The target was a thioredoxin-like protein from Halanaerobium.

Target sequence: MSQNILKICIGTPCHLMGAADLMESVEELDKSLRDKIELKTSHCIDNCCDKAPVAEFNGKIYQDLNPEKLYKIISDNIR

Starting minibinder sequence: SGADAAALQEAFNELVDAVEEGADEERVERASDRVQRVIERARRKARAARGGEDADFSEREIDKIEKIKEMLLKMWRRRR

Modelled complex:
Amino acid sequence: MSQNILKICIGTPCHLMGAADLMESVEELDKSLRDKIELKTSHCIDNCCDKAPVAEFNGKIYQDLNPEKLYKIISDNIR
Amino acid sequence: SGADAAALQEAFNELVDAVEEGADEERVERASDRVQRVIERARRKARAARGGEDADFSEREIDKIEKIKEMLLKMWRRRR
Repeated sequence: MSQNILKICIGTPCHLMGAADLMESVEELDKSLRDKIELKTSHCIDNCCDKAPVAEFNGKIYQDLNPEKLYKIISDNIR
Repeated sequence: SGADAAALQEAFNELVDAVEEGADEERVERASDRVQRVIERARRKARAARGGEDADFSEREIDKIEKIKEMLLKMWRRRR
């Protein structure tokens, strides 16, 4: 069974609040989804700040996130 | 102004690095303390800003920022 990696970018000067909301929403996922996900964090590389909050899920970068968008990305792409 | 926001970003970058690298307690504690000092300074400004001046963050925003620090420390402890 594939392990899914979700990396949330924090430490950007613009959107620490959004990162907190994303991290909290991941902790609140149903066990069936949460157990498949390895949660990691990172601070911004040069290009992430323009469209925070930013996360990477299974190697793809997603921008301008909120909990609802993140849930859809996870649900649609979980392995 | 943005001075507290910039200081907070720098402090969080250090904490994120320490947590994700699996650093020892001394390094994580130093990074966490640096974050906490900026949080306390920003909260004092938020409380003093009854005219809406000088504060980069409201108290509610500071509560969320403090939550991020707590979540990072929890992740580090769980991985040990």

All structures and effects on binding described here were computed by a predictive model, not measured.

## Mutant 1

Glu20Leu + Glu61Phe gave the binder a far lower predicted affinity than the starting sequence. Binder Glu20 had hydrogen-bonded to the backbone and side chain of target Thr41, while Glu61 had rested against target Met17. A leucine side chain cannot form those bonds, but the mutant could not be placed reliably on the target, so the cause remained uncertain.

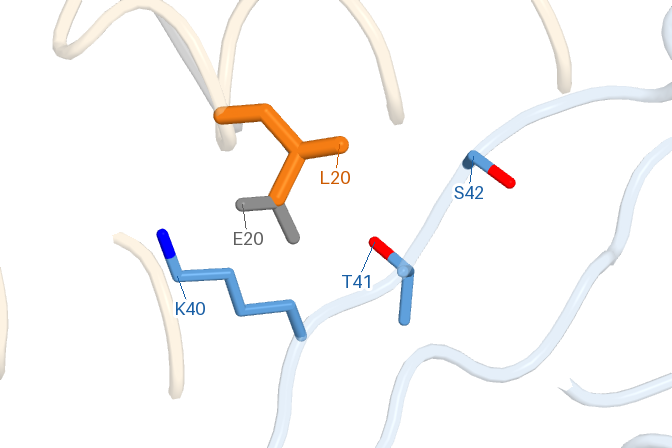
Glu20Leu overlaid on the parent's pose near target Lys40, Thr41 and Ser42, with the old side chain gray, the new one orange and target residues blue. These views use one predicted model apiece and draw its polar contacts as dashes; the text counts only contacts that most of the models share.

## Mutant 2

With Gln9His + Ile68Tyr, predicted affinity was lower. In the parent sequence, Gln9 lay against target Gly11 and Thr12, and Ile68 against target Leu16 and Ala20. Tyrosine may have been too bulky for the latter site, although no dependable binding geometry emerged to confirm this.

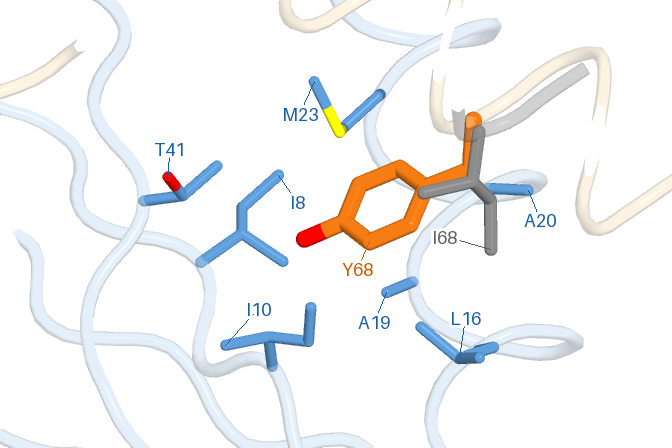
Ile68Tyr among target Ile10, Leu16, Ala20 and Met23.

## Mutant 3

Gln9Asp + Ile68Ser raised predicted affinity, and this mutant became the parent sequence. Binder Asp9 only grazed target Gly11 and Thr12, but Ser68 replaced isoleucine's packing with hydrogen bonds to the target backbone at Leu16 and Ala20. Binder Asn13 also gained a hydrogen bond to target His43, and Phe12 reached target Ile10. A small hydroxyl side chain may have let the helices fit more closely, though neither change was tested alone.

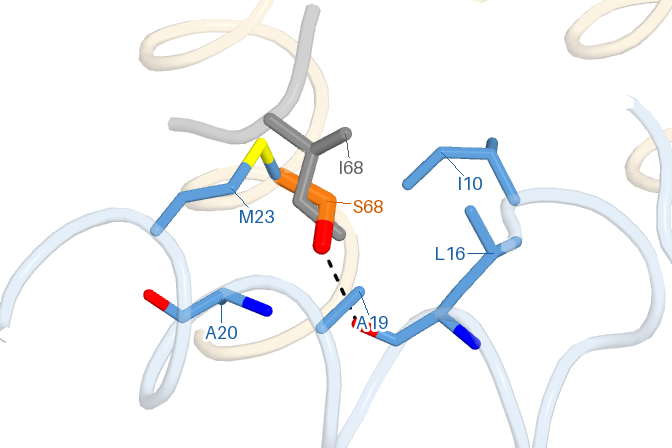
Ile68Ser beside target Leu16, Ala19 and Ala20.

## Mutant 4

Predicted affinity fell with Glu61Asp + Leu72His. Binder His72 kept leucine's contact with target Thr41, added a hydrogen bond to it and reached target Met23. However, the shorter Asp61 nearly lost target Met17, binder Phe57 left that residue, and Asn13 lost its bond to target His43. These losses plausibly outweighed the gains.

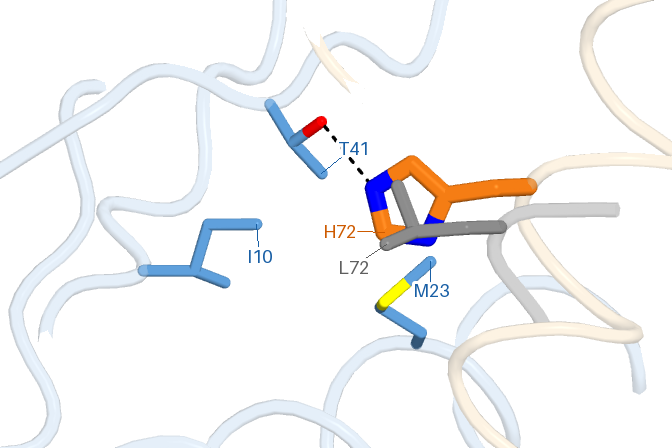
Leu72His with target Ile10, Met23 and Thr41.

## Mutant 5

Glu61Asp + Ile65Phe + Met71Ile + Leu72His gave a higher predicted affinity, and all four changes were carried forward. Binder positions 61 and 65 left target Met17, with Asp61 now against target Leu16 and Phe65 against target His15 and Leu16. Ile71 kept methionine's contact with target Met23 and added the adjacent Glu24. His72 nestled among target Ile10, Met23 and Thr41, hydrogen-bonding to the threonine, and binder Glu20 gained a salt bridge to target Lys40.

Since the other two changes had been unfavorable as a pair, adding Phe65, Ile71 or both made the difference, perhaps by reseating the binder's third helix.

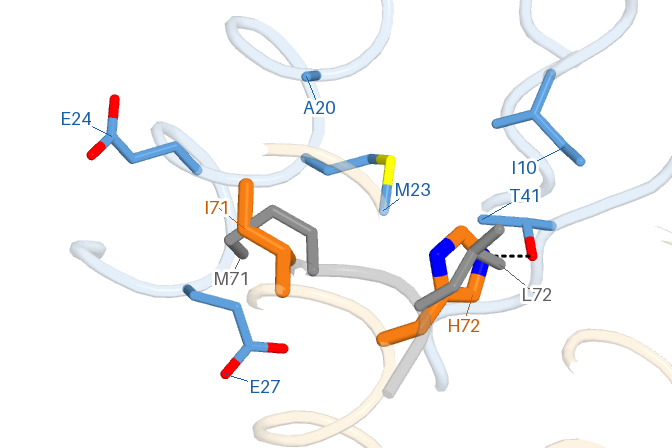
Met71Ile + Leu72His facing target Ile10, Met23, Glu24 and Thr41.

## Mutant 6

Phe12Leu + Asn13Thr lowered predicted affinity relative to the new parent sequence. Binder Phe12 had lain against target His15, which leucine scarcely reached. Thr13 preserved the hydrogen bond to target His43 but lacked asparagine's packing against it. Both histidines thus lost contact, suggesting that a hydrogen bond alone did not make up for a close fit.

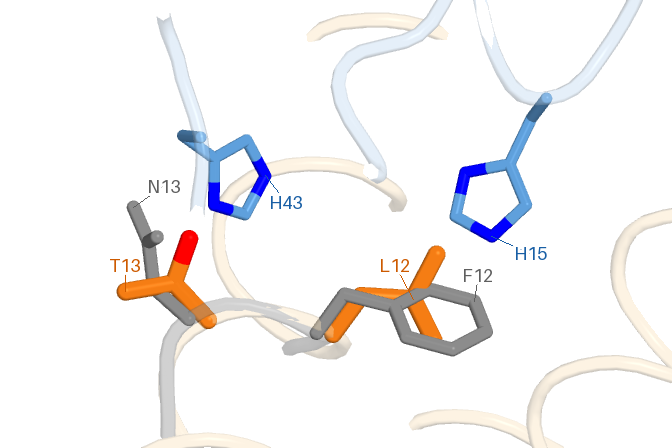
Phe12Leu + Asn13Thr beside target His15 and His43.

## Mutant 7

For Phe57Tyr + Arg78His, predicted affinity was lower. Phe57, in a binder loop, had covered target Thr12 and Leu16, whereas the more polar tyrosine only brushed Thr12. His78 still touched target Arg34 and avoided arginine's like-charge pairing with it, but gave up the salt bridge to target Glu27. The bridge from binder Glu20 to target Lys40 also disappeared. Any of these losses could have contributed.

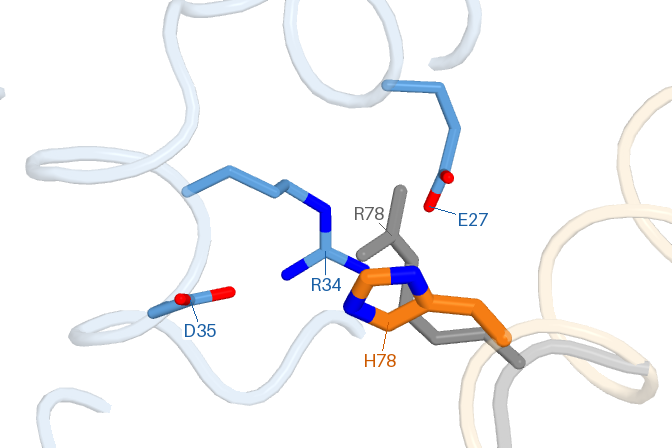
Arg78His near target Glu27, Arg34 and Asp35.

## Mutant 8

Val16His + Ile71Met left predicted affinity about the same, and the parent sequence was retained. Binder His16 exchanged valine's contact with target Ile10 for contacts with target Thr41 and His43, including a hydrogen bond to Thr41. Met71 kept target Met23 and Glu24 and extended to Glu27. Additional contacts therefore did not guarantee a gain.

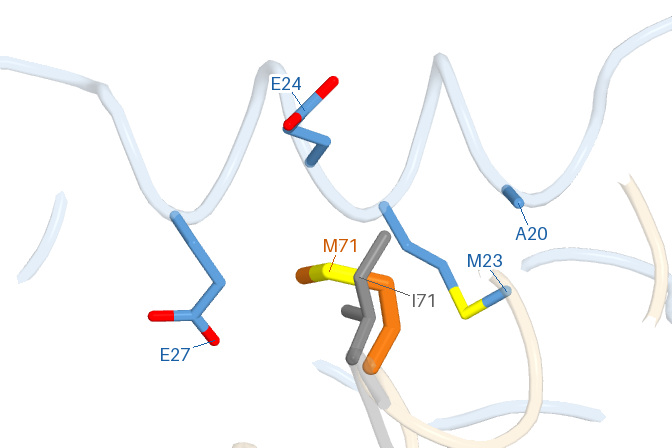
Ile71Met alongside target Met23, Glu24 and Glu27.

## Mutant 9

Ala6Arg + Asp9Gln + Ile71Glu + His72Leu made predicted affinity far lower. Binder Gln9 lost aspartate's hydrogen bond to target His43, and Leu72 lost both the bond to target Thr41 and contact with target Ile10. Glu71 placed a negative charge beside target Glu24, probably a repulsive arrangement. Binder position 6 made no lasting contact in either form, so the other three changes were the likelier causes.

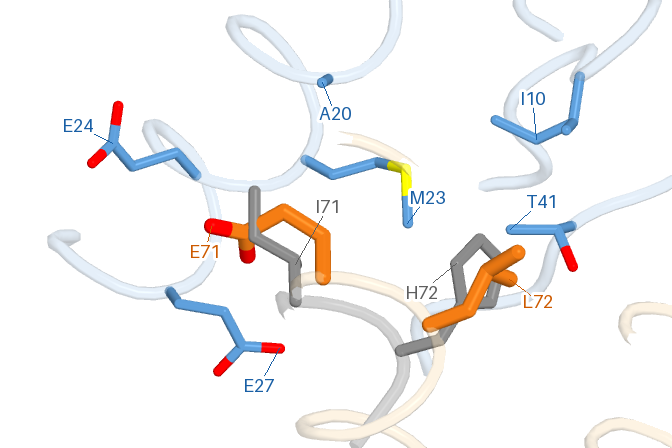
Ile71Glu + His72Leu opposite target Ile10, Met23, Glu24 and Thr41.

## Mutant 10

Predicted affinity rose with Leu8Ile + Glu20Gln, which became the parent sequence. Neither side chain at binder position 8 engaged the target steadily. Gln20 stayed against target Lys40 but lost glutamate's salt bridge. Meanwhile, binder Asp9 moved its hydrogen bond from target His43 to Thr12, and Val16 loosened from target Ile10. These contacts did not readily explain the improvement.

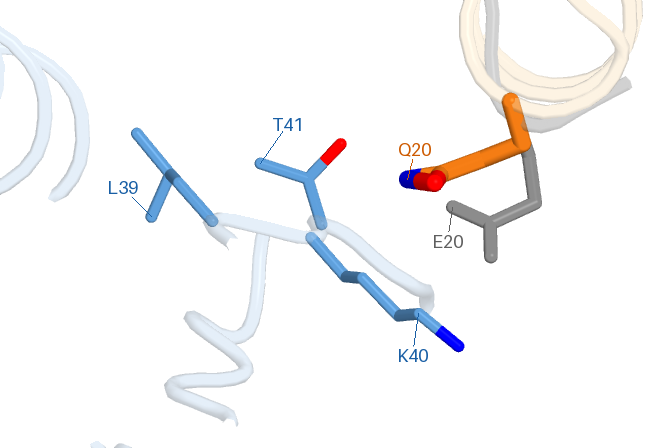
Glu20Gln next to target Leu39, Lys40 and Thr41.

## Mutant 11

Glu10Arg + Ala42Leu resulted in lower predicted affinity. Binder positions 10 and 42, in the first and second helices, had no persistent target contact before or after. An indirect effect on the binder's charge or helix packing was possible, but the interface offered no explanation.

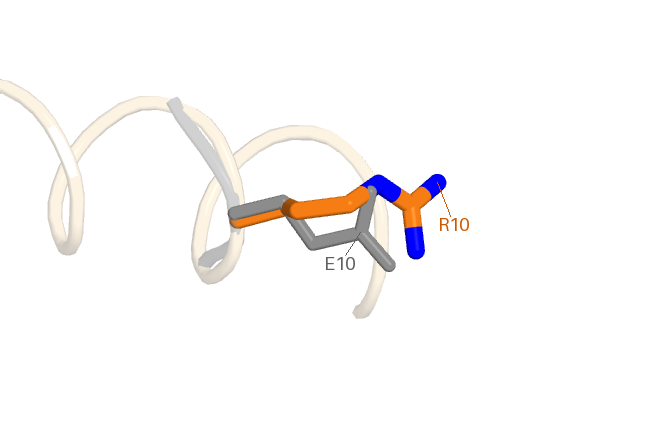
Glu10Arg, with no target residue near enough to be drawn.

## Mutant 12

After Val16Ala + Arg60Ala, predicted affinity was essentially unchanged, and neither change was kept. Valine and alanine at binder position 16 both merely skimmed target Ile10 and Thr41, and position 60 had no regular partner on the target. Shortening these side chains apparently cost little, even though binder Phe12 lost contact with target Ile10.

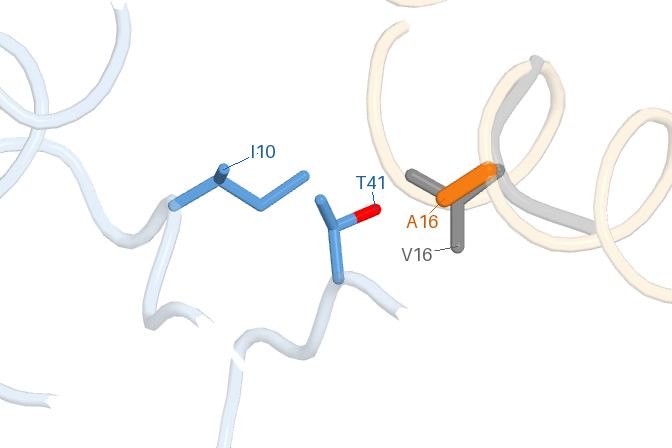
Val16Ala near target Ile10 and Thr41.

## Mutant 13

Ser32Ala + Lys69Arg made no appreciable difference to predicted affinity, so the parent sequence stood. Neither binder position held a contact with the target in either form, consistent with conservative changes being tolerated outside the interface.

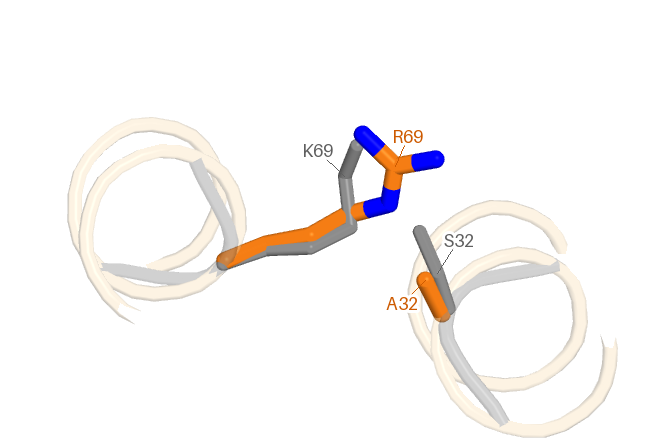
Ser32Ala + Lys69Arg, with no target residue close enough to show.

## Mutant 14

Lys64Met + Lys67Phe reduced predicted affinity. Binder Lys64 had leaned on target Leu16 and hydrogen-bonded to its backbone, whereas methionine made only glancing contacts. Phe67 retained contact with target Ala20 and Glu24 but lost lysine's salt bridges to target Asp21 and Glu24. This acidic stretch of helix appeared to prefer positively charged donors to hydrophobic side chains.

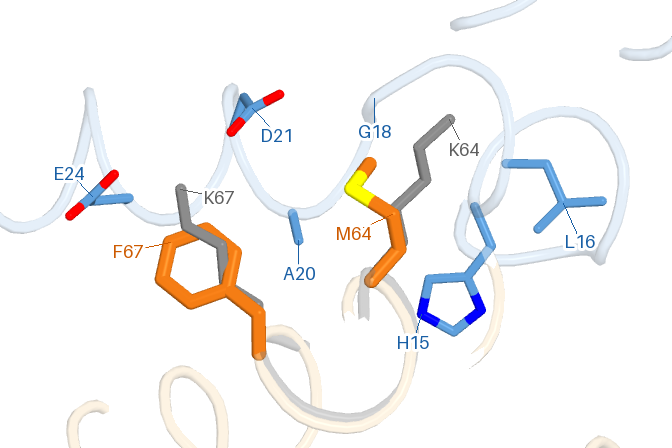
Lys64Met + Lys67Phe along target Leu16, Ala20, Asp21 and Glu24.

## Mutant 15

The predicted affinity of Ala6Arg + Val16Ala was similar to that of the parent sequence, which was kept. Binder position 6 again found no steady partner, and Ala16, like valine, lay at the fringe of target Ile10 and Thr41. This supported the inference that Ala6Arg had contributed little to the decline in mutant 9.

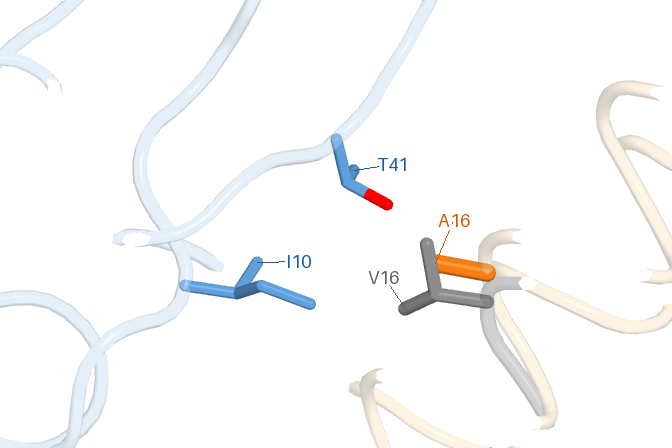
Val16Ala beside target Ile10 and Thr41.

## Mutant 16

With Asn13Thr + Arg78Met, predicted affinity dropped sharply. This time binder Thr13 made no hydrogen bond to target His43. The neutral Met78 lost arginine's salt bridge to target Glu27 and its contact with target Arg34, and binder Gln20 parted from target Lys40. Together with mutants 6 and 7, this suggested that Asn13 and Arg78 mattered, although neither was changed alone.

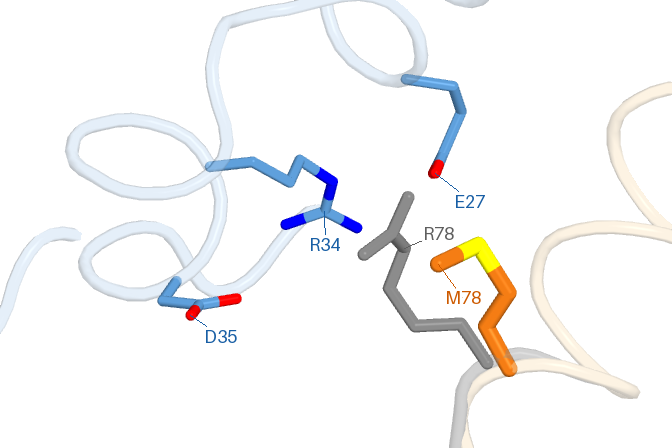
Arg78Met with target Glu27, Arg34 and Asp35.

## Mutant 17

Val16Ala + Glu53Gly had little effect on predicted affinity and was not carried forward. Binder position 16 remained in marginal contact with target Ile10 and Thr41. Position 53, in a binder loop, had no stable contact as glutamate or glycine, so there was probably little to lose.

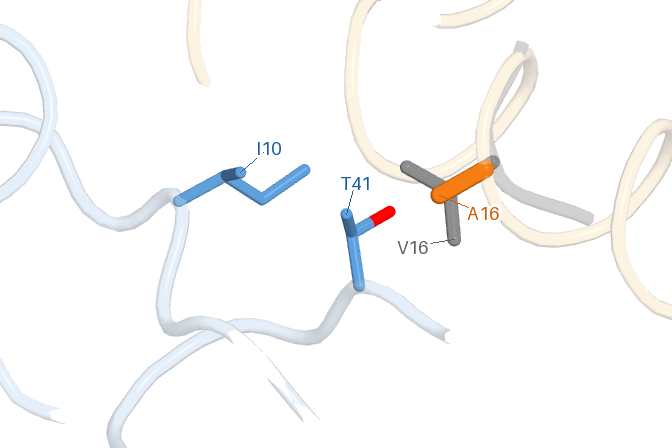
Val16Ala opposite target Ile10 and Thr41.

## Mutant 18

Phe57Gly + Phe65Ile produced a far lower predicted affinity. Glycine at binder position 57 abolished the packing against target Thr12 and Leu16, while Ile65 kept target His15 but no longer reached Leu16. Removing both aromatic rings from this leucine probably sacrificed hydrophobic burial, and glycine may also have loosened the loop.

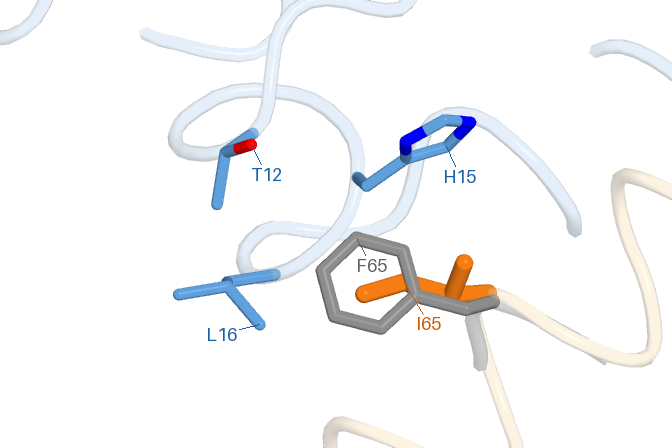
Phe65Ile near target Thr12, His15 and Leu16.

## The resulting design

Mutant 10 was the best design overall, with a confidently modelled interface and a far higher predicted affinity than the start. It carried Leu8Ile + Gln9Asp + Glu20Gln + Glu61Asp + Ile65Phe + Ile68Ser + Met71Ile + Leu72His.

Final sequence: SGADAAAIDEAFNELVDAVQEGADEERVERASDRVQRVIERARRKARAARGGEDADFSERDIDKFEKSKEIHLKMWRRRR

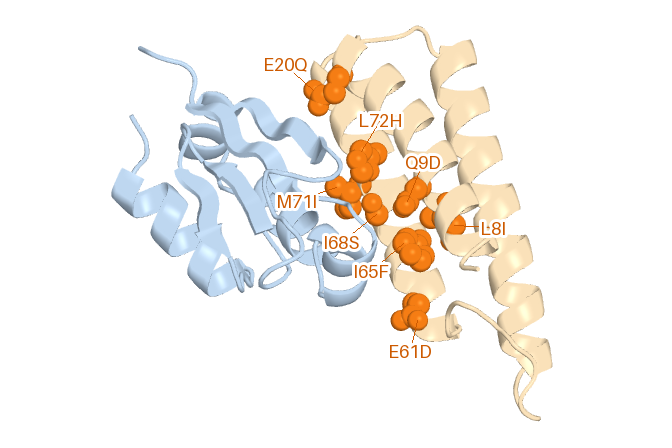
The final complex, with the target pale blue, the binder pale orange and side chains that differ from the start as orange spheres.

Because changes were always made in groups, the preferences of individual positions were inferences. The predictions favored aromatic cover over target Thr12, His15 and Leu16, supplied by binder Phe12, Phe57 and Phe65. They also favored a small polar residue at binder position 68, where serine ultimately hydrogen-bonded to target His15, and a hydrophobic one at 71, against target Met23. Binder Asp9, Asn13 and His72 provided hydrogen bonds to target Thr12, His43 and Thr41, respectively, although His72 was part of a gain only alongside Phe65 and Ile71. Positive side chains suited the third helix: binder Lys64 bonded to the target backbone, Lys67 paired with target Asp21 and Glu24, and Arg78 with target Glu27.

Binder position 16 tolerated varied side chains, and a salt bridge from position 20 was dispensable. The predictions argued against removing the aromatic rings, shortening the polar reach of Asn13, neutralizing the basic contact residues, or placing a bulky ring at binder position 68 or an acid at 71.